# Nanobody substitutions against an archease domain-containing protein

Target, an archease domain-containing protein: MKYKVIDVAGDVGIRAEGASLEECFINSAFGLYSLITDLAQIEPAEEIEIIINEDNLENMLVSFLNELIFQFDTYGFLGKAISIEIKDNYLTARIKGEKFNPEKHERKLLVKAATYHNLVLKQEDSFWIAEIIFDI

Starting nanobody (VHH), numbered sequentially along the chain: EVQLVESGGGLVQAGGSLRLSCAASGFAPSDFMADWYRQAPGKQRVVVASIEKFGYEAYSNSVKGRFTISRDNAKNTVYLQMNSLKPEDTAVYYCAALPLPGRPGGLTYWGQGTQVTVSS

The predicted pose of the binder on its target:
């Protein structure tokens, strides 16, 4: 997986990479979940589908990550296996994972939102790079 | 027409290995997430391993470190290498293909299953 946790002036964020836009979004989602819990403990037991409609890629990334935060906050969903297609103004994701269980999953950070603060989403040659700061 | 055909099941002693194959036809290799599920007698069908379009793998805790999912796009085939088998791994193993979101027939496709029996 191609992500890491970053610290920008005391704010917590992630940096993610991918050879494609979809892979970069997938690694951004893994980065988010790594802030919430230990990824190794998540099993791909059940599935959800997410549809995002946004008019630019930066909005699409922030909306996607905020939808994942919402799915965790509301339903306890933790993603493990992620498939994404981005076409036109639509992102569709099929995600396998499981519901948070305090006897199984460690609760690390409370992540309130993905933000636009110092947001990076760019393509360098054949690689995509994303940097996202979260409201904790 | 989408078809999934499992093979490679059989009887094996505890501690042994098997390699399951799932030959897919009717869609492109890179257009789906592939899963292996298993169903033990009297139990629900549960996921064992998943592999997504970019080759990222996920495993249930019961098989992590012993089983390896892989795919060969040239053969349109998904594999499950099962090592260090235990009697608890005895089940019918099913291959499943989950087309990318927004594709025709976006429901999961299933194979017929292949029996794996691990003797103690």
């Amino acid at each position: 997986m191609k992500y890491k946790v970053i610290d920008v002036a005391g704010d917590v964020g992630i940096r993610a990479e991918g050879a494609s836009l979809e892979e970069c979004f997938i690694n951004s989602a893994f980065g988010l979940y790594s802030l919430i819990t230990d990824l190794a403990q998540i099993e791909p037991a059940e599935e959800i589908e997410i549809i995002i409609n946004e008019d630019n890629l930066e909005n699409m990334l922030v909306s996607f990550l905020n939808e994942l935060i919402f799915q965790f906050d509301t339903y306890g969903f933790l993603g493990k296996a992620i498939s994404i297609e981005i076409k036109d103004n639509y992102l569709t994701a099929r995600i396998k994972g499981e519901k948070f269980n305090p006897e199984k999953h460690e609760r690390k950070l409370l992540v309130k939102a993905a933000t636009y603060h110092n947001l990076v989403l760019k393509q360098e040659d054949s690689f995509w790079i994303a940097e996202i700061i979260f409201d904790i | 027409e989408v078809q999934l055909v499992e093979s490679g099941g059989g009887l094996v002693q505890a501690g042994g290995s098997l390699r399951l194959s799932c030959a897919a036809s009717g869609f492109a290799p890179s257009d789906f997430m592939a899963d292996w599920y298993r169903q033990a007698p009297g139990k629900q069908r549960v996921v064992v391993a998943s592999i997504e379009k970019f080759g990222y793998e996920a495993y249930s805790n019961s098989v992590k470190g012993r089983f390896t999912i892989s795919r060969d796009n040239a053969k349109n085939t998904v594999y499950l290498q099962m090592n260090s088998l235990k009697p608890e791994d005895t089940a019918v193993y099913y291959c499943a293909a989950l087309p990318l979101p927004g594709r025709p027939g976006g429901l999961t496709y299933w194979g017929q299953g292949t029996q794996v029996t691990v003797s103690s």

All structures and outcomes here were computed, and none was checked by experiment.

## The CDR2 side

The first mutant, Y59L in CDR2, was predicted to be very helpful. The starting nanobody could not be placed reliably on the target, whereas the mutant could, with Leu59 just grazing the target loop residues Glu43 and Pro44. So faint a contact did not explain so large a gain. This mutant became the incumbent, the design on which further substitutions were made.

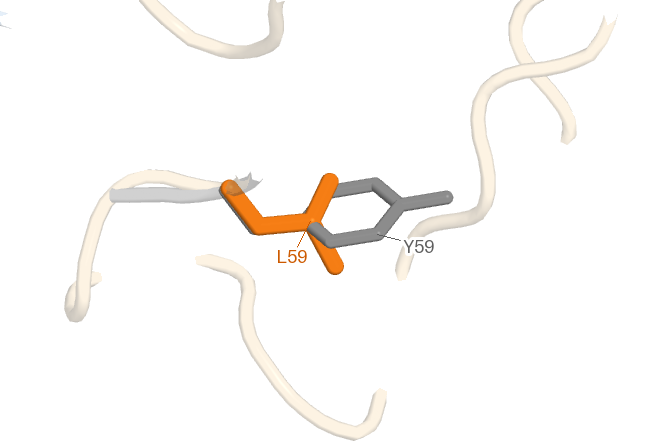
Y59L, with the old side chain gray and the new one orange; target residues, blue in close-ups, are too distant to be drawn here. Here and below, any dashes link polar atoms that lie close in one sampled model; the text follows the consensus of the predictions, so the two can differ.

E52G, also in CDR2, was strongly disfavored by the calculation. The incumbent's Glu52 rested against Ile82 on a target strand, and with glycine there the nanobody had no dependable binding mode. Glycine removes the side chain and loosens the backbone, and either effect may have unsettled the loop.

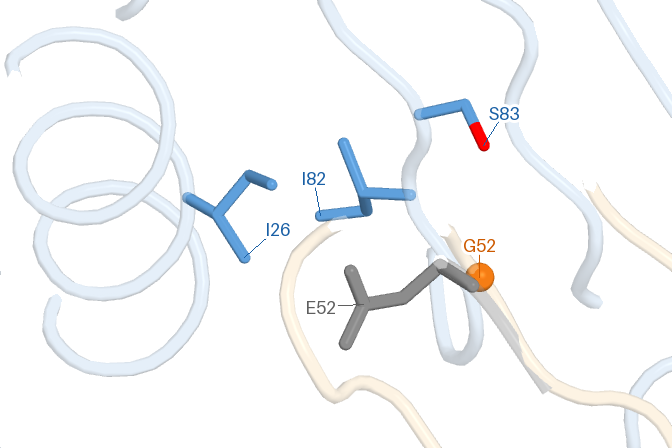
E52G laid onto the earlier design's pose, with target Ile26, Ile82 and Ser83.

The CDR2 substitution Y56W was expected to reduce affinity greatly. Tyr56 lay against Glu23 and Ile26 of a target helix and hydrogen-bonded to Glu23 and Asn27. With tryptophan, no convincing complex emerged. The indole is larger and has no hydroxyl, so it probably could not reproduce that combination of close fit and polar bonding.

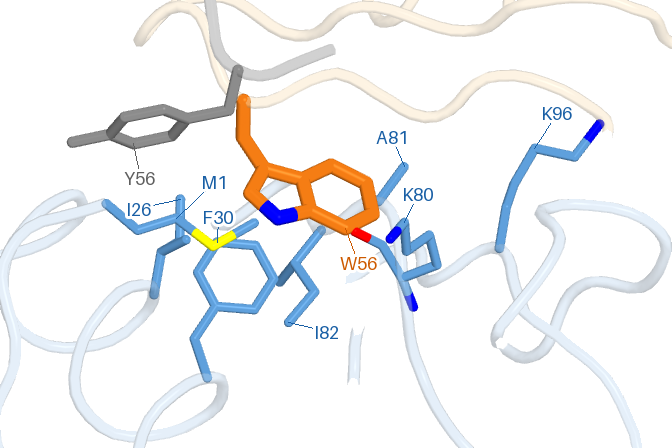
Y56W laid onto the earlier design's pose, among target residues including Met1, Ile26, Phe30 and Ile82.

## CDR3 at target Arg94

In CDR3, T108D was expected to enhance affinity. Thr108 had no lasting contact with the target, while Asp108 formed a salt bridge with Arg94 on a target strand. The gain plausibly came from putting a negative charge within reach of this arginine at a previously idle position. Asp108 joined Leu59 in the incumbent.

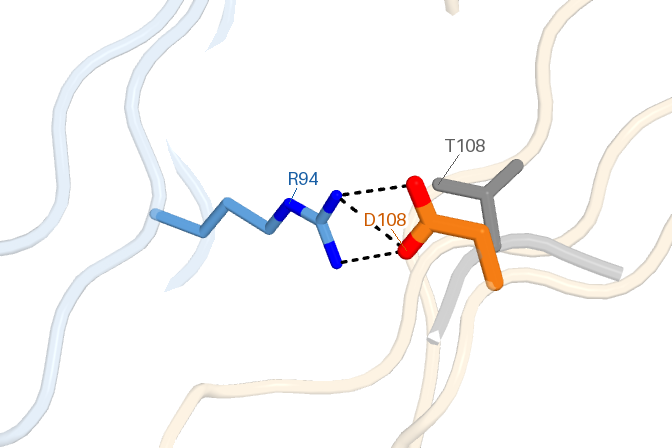
T108D beside target Arg94.

The calculation heavily disfavored P99W, in the same loop. Pro99 had hydrogen-bonded to target Arg94 through its backbone, and the tryptophan mutant could not be positioned with any certainty. A backbone bond needs no large side chain, and the bulky ring may have crowded the loop out of position.

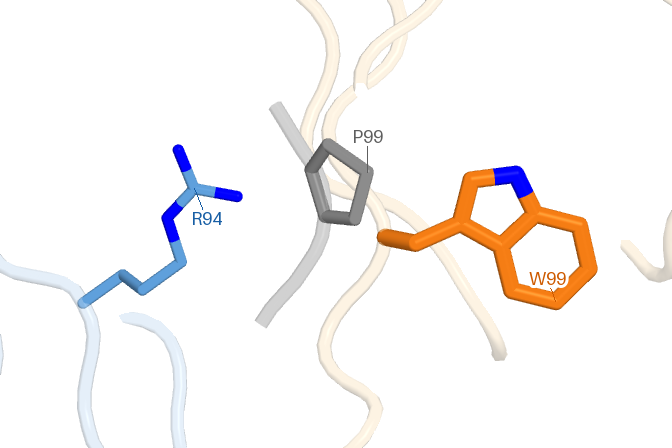
P99W with target Arg94.

P99G was predicted to be harmless, leaving the design about level with the incumbent. Gly99 kept the backbone hydrogen bond to target Arg94. Nearby, binder Leu100 exchanged target Ile84 for Thr92, and binder Pro101 lost touch with target Ala93. Taken with the tryptophan result, this suggested that small size mattered more here than proline's rigidity. The incumbent was not replaced.

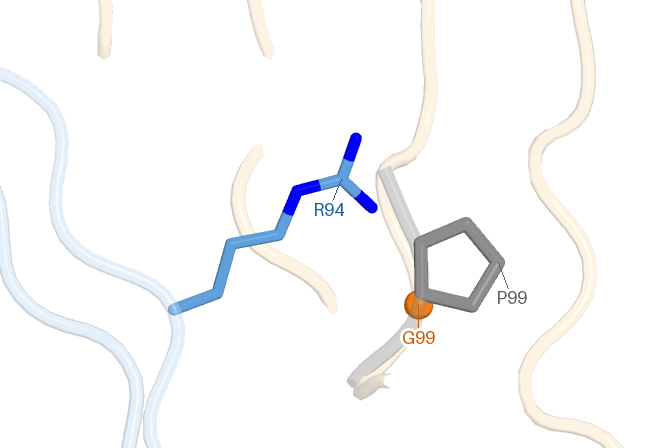
P99G with target Arg94.

## CDR2 and the base of CDR3

S50I, in CDR2, was predicted to be very harmful. Ser50 only brushed target Pro44, Ala81 and Lys96, yet isoleucine left the nanobody without a reliable placement. Light contact need not mean spare room: a branched, nonpolar side chain may have been a poor fit in this space beside a charged lysine.

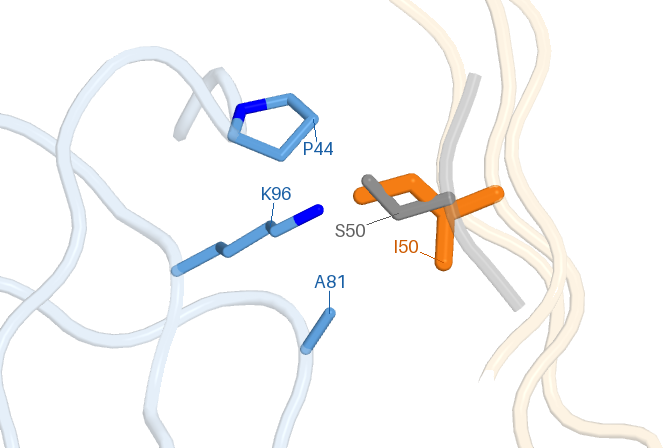
S50I with target Pro44, Ala81 and Lys96.

Made together in CDR3, L98F and D108S were expected to reduce affinity sharply. Both original residues engaged target Arg94, Leu98 by leaning against it and Asp108 through the salt bridge, and the double mutant gave no trustworthy complex. Serine lacks the charge for that bridge, and phenylalanine is bulkier and stiffer than leucine, but their shares of the loss could not be separated.

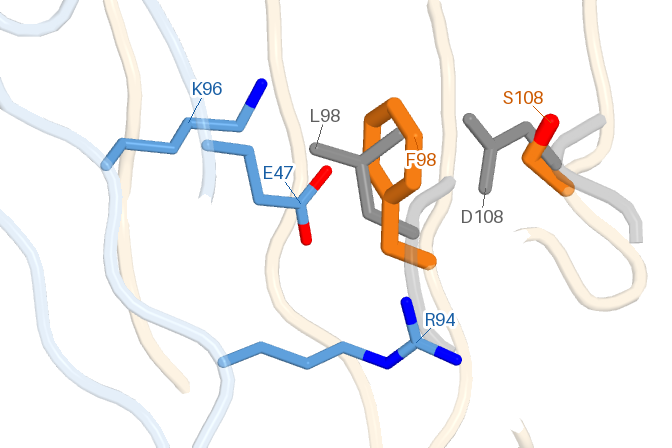
L98F and D108S with target Glu47, Arg94 and Lys96.

The CDR2 pair S50V and Y56E was strongly disfavored by the calculation. Val50 sat more closely against target Pro44, Ala81 and Lys96 than serine had. Binder Glu52 gained contact with target Ala81 and a hydrogen bond to the backbone of Ile82, and binder Pro101 reached target Thr92. Glu56, however, had no steady partner, giving up tyrosine's hydrogen bonds to target Glu23 and Asn27 and its fit against Glu23, Ile26 and Phe30. Losing the helix, perhaps with repulsion from Glu23, could have outweighed the additions, although neither substitution was tested alone.

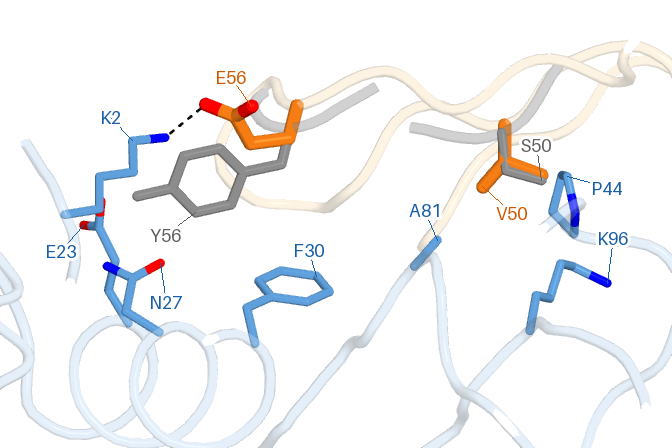
S50V and Y56E among target residues including Glu23, Asn27, Phe30, Pro44, Ala81 and Lys96.

On its own, Y56M was predicted to be severely harmful. Where tyrosine had held the target helix, methionine produced no well-defined complex. It is hydrophobic but has neither a ring nor a hydroxyl. Together with the tryptophan and glutamate mutants, this suggested that the site called for tyrosine's particular mix of flat surface and hydrogen bonding.

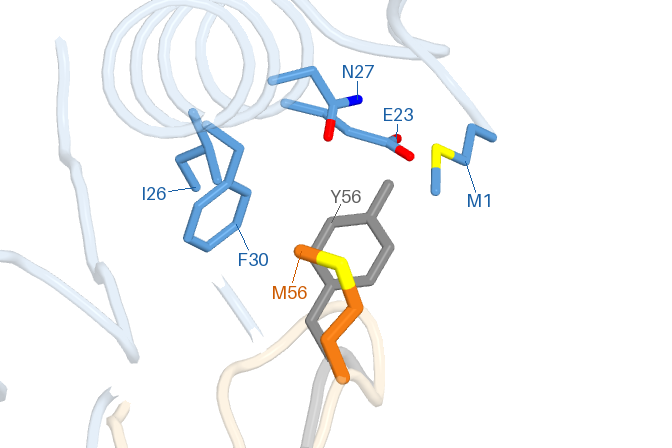
Y56M with target Met1, Glu23, Ile26, Asn27 and Phe30.

Combining E52L with L59Y in CDR2 was expected to reduce affinity. The nanobody adopted a different pose, in which Leu52 lay against target Phe72 and Phe100 in place of the contact between Glu52 and target Ile82. Tyr59 skimmed target Pro102, whereas Leu59 had skimmed Glu43 and Pro44. The new leucine may have preferred the aromatic patch, but the loss could not be assigned to either substitution.

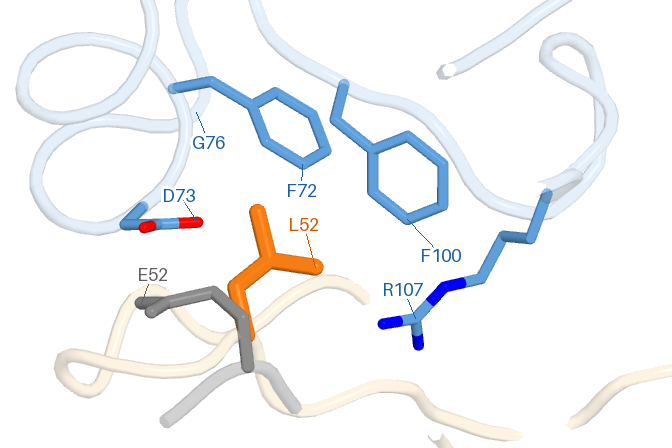
E52L with the old binder laid onto the new pose, near target Phe72, Asp73, Gly76, Phe100 and Arg107.

## The CDR3 loop and CDR2 positions 52 and 59

The calculation strongly disfavored L98N in CDR3. Asn98 still lay against target Arg94, as leucine had, but the loop's other contacts shifted. Binder Pro99 lost its backbone bond to Arg94, and Leu100 left target Ile84 and Glu85. Farther along, binder Pro104 met target Ile51 and Thr92, and the Gly105 backbone bonded to target Glu49, without making up the loss. Leucine's nonpolar shape may therefore have helped to position its neighbors.

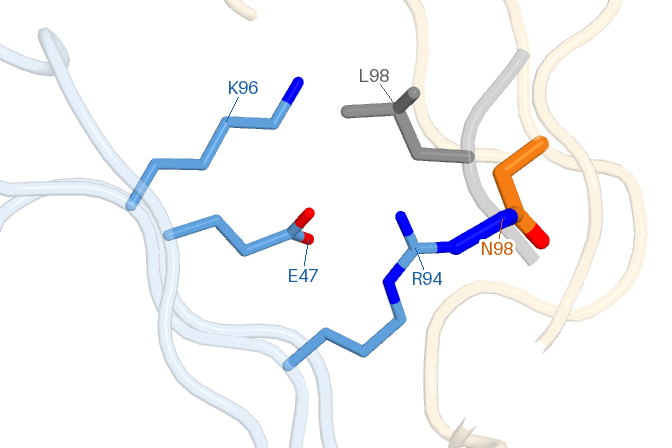
L98N with target Glu47, Arg94 and Lys96.

P101D, farther into CDR3, was predicted to be harmful. Pro101 had rested on target Glu49 and Ala93, while aspartate found no stable partner. Binder Leu100 gained contact with target Thr92 and Arg94, but binder Arg103 lost its salt bridge to target Glu85, and Asp108 came close to the like-charged target Glu47. Replacing a rigid ring with a negative charge near Glu49 probably displaced the loop.

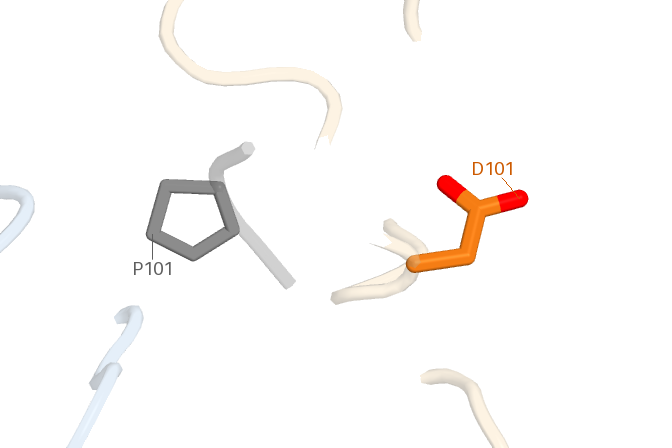
P101D with the old binder laid onto the new pose and no target residue near enough to draw.

A mutant carrying both E52G and L98N was expected to reduce affinity by a wide margin. Glu52 and Leu98 had touched target Ile82 and Arg94, respectively, and without them no credible placement remained. Each substitution had been strongly disfavored alone, and neither rescued the other.

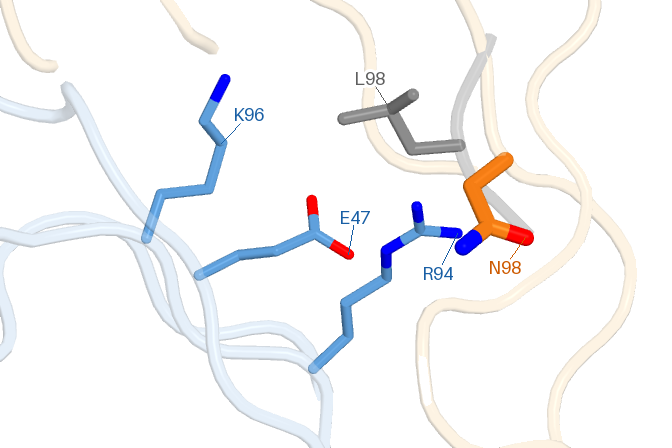
L98N with the mutant laid onto the earlier design's pose, near target Glu47, Arg94 and Lys96.

For E52I in CDR2, predicted affinity was essentially unchanged. The pose nevertheless differed, with Ile52 against target Phe72, Asp73 and Phe100 instead of Ile82. Leu52 had reached the same phenylalanines, suggesting that a hydrophobic residue here encouraged an alternative binding mode. The tie therefore did not show that isoleucine could replace glutamate at the original site, and the incumbent kept Glu52.

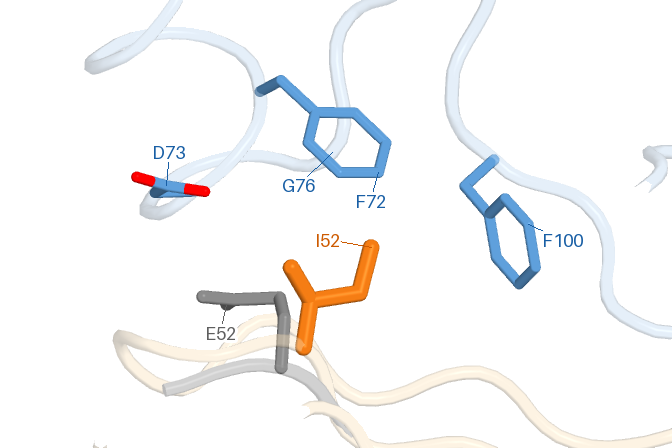
E52I with the old binder laid onto the new pose, near target Phe72, Asp73, Gly76 and Phe100.

L59Y in CDR2 together with P99G in CDR3 was favored by the calculation. Tyr59 grazed target Glu43 and Pro44 just as leucine had, and Gly99 preserved the backbone bond to target Arg94. Binder Leu100 gained contact with Arg94 and lost target Ile84, while Pro101 lost target Ala93. Since P99G alone had been neutral, the gain appeared to need Tyr59, possibly in cooperation with glycine. The contacts did not explain why leucine was preferred in the starting background and tyrosine in this one. Both substitutions entered the incumbent.

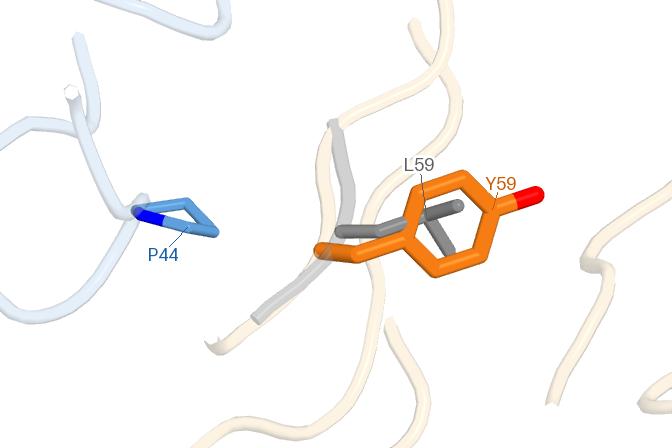
L59Y beside target Pro44.

## The whole interface

That double mutant was the best design overall, with a confidently modelled interface, and was predicted to bind far better than the starting nanobody. With position 59 back to tyrosine, it differed from the start only by P99G and T108D.

Final nanobody: EVQLVESGGGLVQAGGSLRLSCAASGFAPSDFMADWYRQAPGKQRVVVASIEKFGYEAYSNSVKGRFTISRDNAKNTVYLQMNSLKPEDTAVYYCAALGLPGRPGGLDYWGQGTQVTVSS

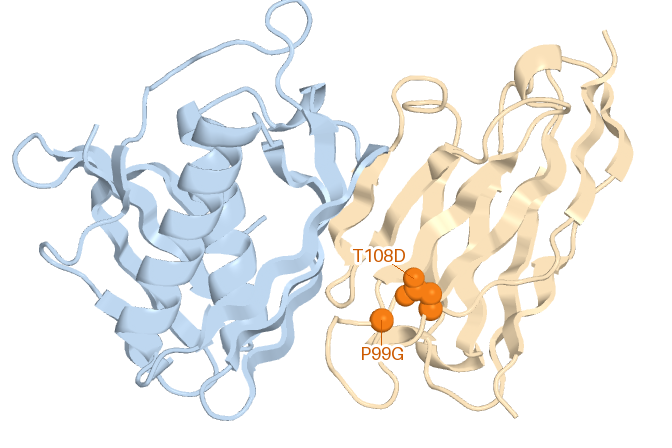
The final complex, with the target pale blue, the binder pale orange and the side chains that differ from the start as orange spheres.

At the target helix, the predictions favored tyrosine at binder position 56, hydrogen-bonded to Glu23 and Asn27 and seated against Ile26, Phe30 and nearby Met1. Binder Phe54 lay along the same helix, and Glu52 met the target strand at Ile82.

Around target Arg94, they favored leucine at binder position 98, a compact glycine or proline at 99 for the backbone bond, and aspartate at 108 for the salt bridge. Binder Leu100 and Pro101 covered the neighboring strand surface, and Arg103 paired with target Glu85.

Other modelled contacts were never varied, so their preferences remained untested. Binder Met33 lay across target Ala81 to Ser83, and Asp35 and Tyr37 held target Lys96 by a salt bridge and a hydrogen bond. Binder Val47 and Ala58 met target Pro44, while Asn61 and Lys64 bonded to target Glu43 and the Ala40 backbone, respectively.

The calculation disfavored replacing Tyr56, as well as isoleucine at 50, glycine at 52, asparagine at 98, tryptophan at 99 and aspartate at 101. Hydrophobic residues at 52 came with a different pose, and the preference at 59 depended on the rest of the sequence. Overall, the predictions favored keeping the hold on the target helix and Arg94 over gaining contacts elsewhere at their expense.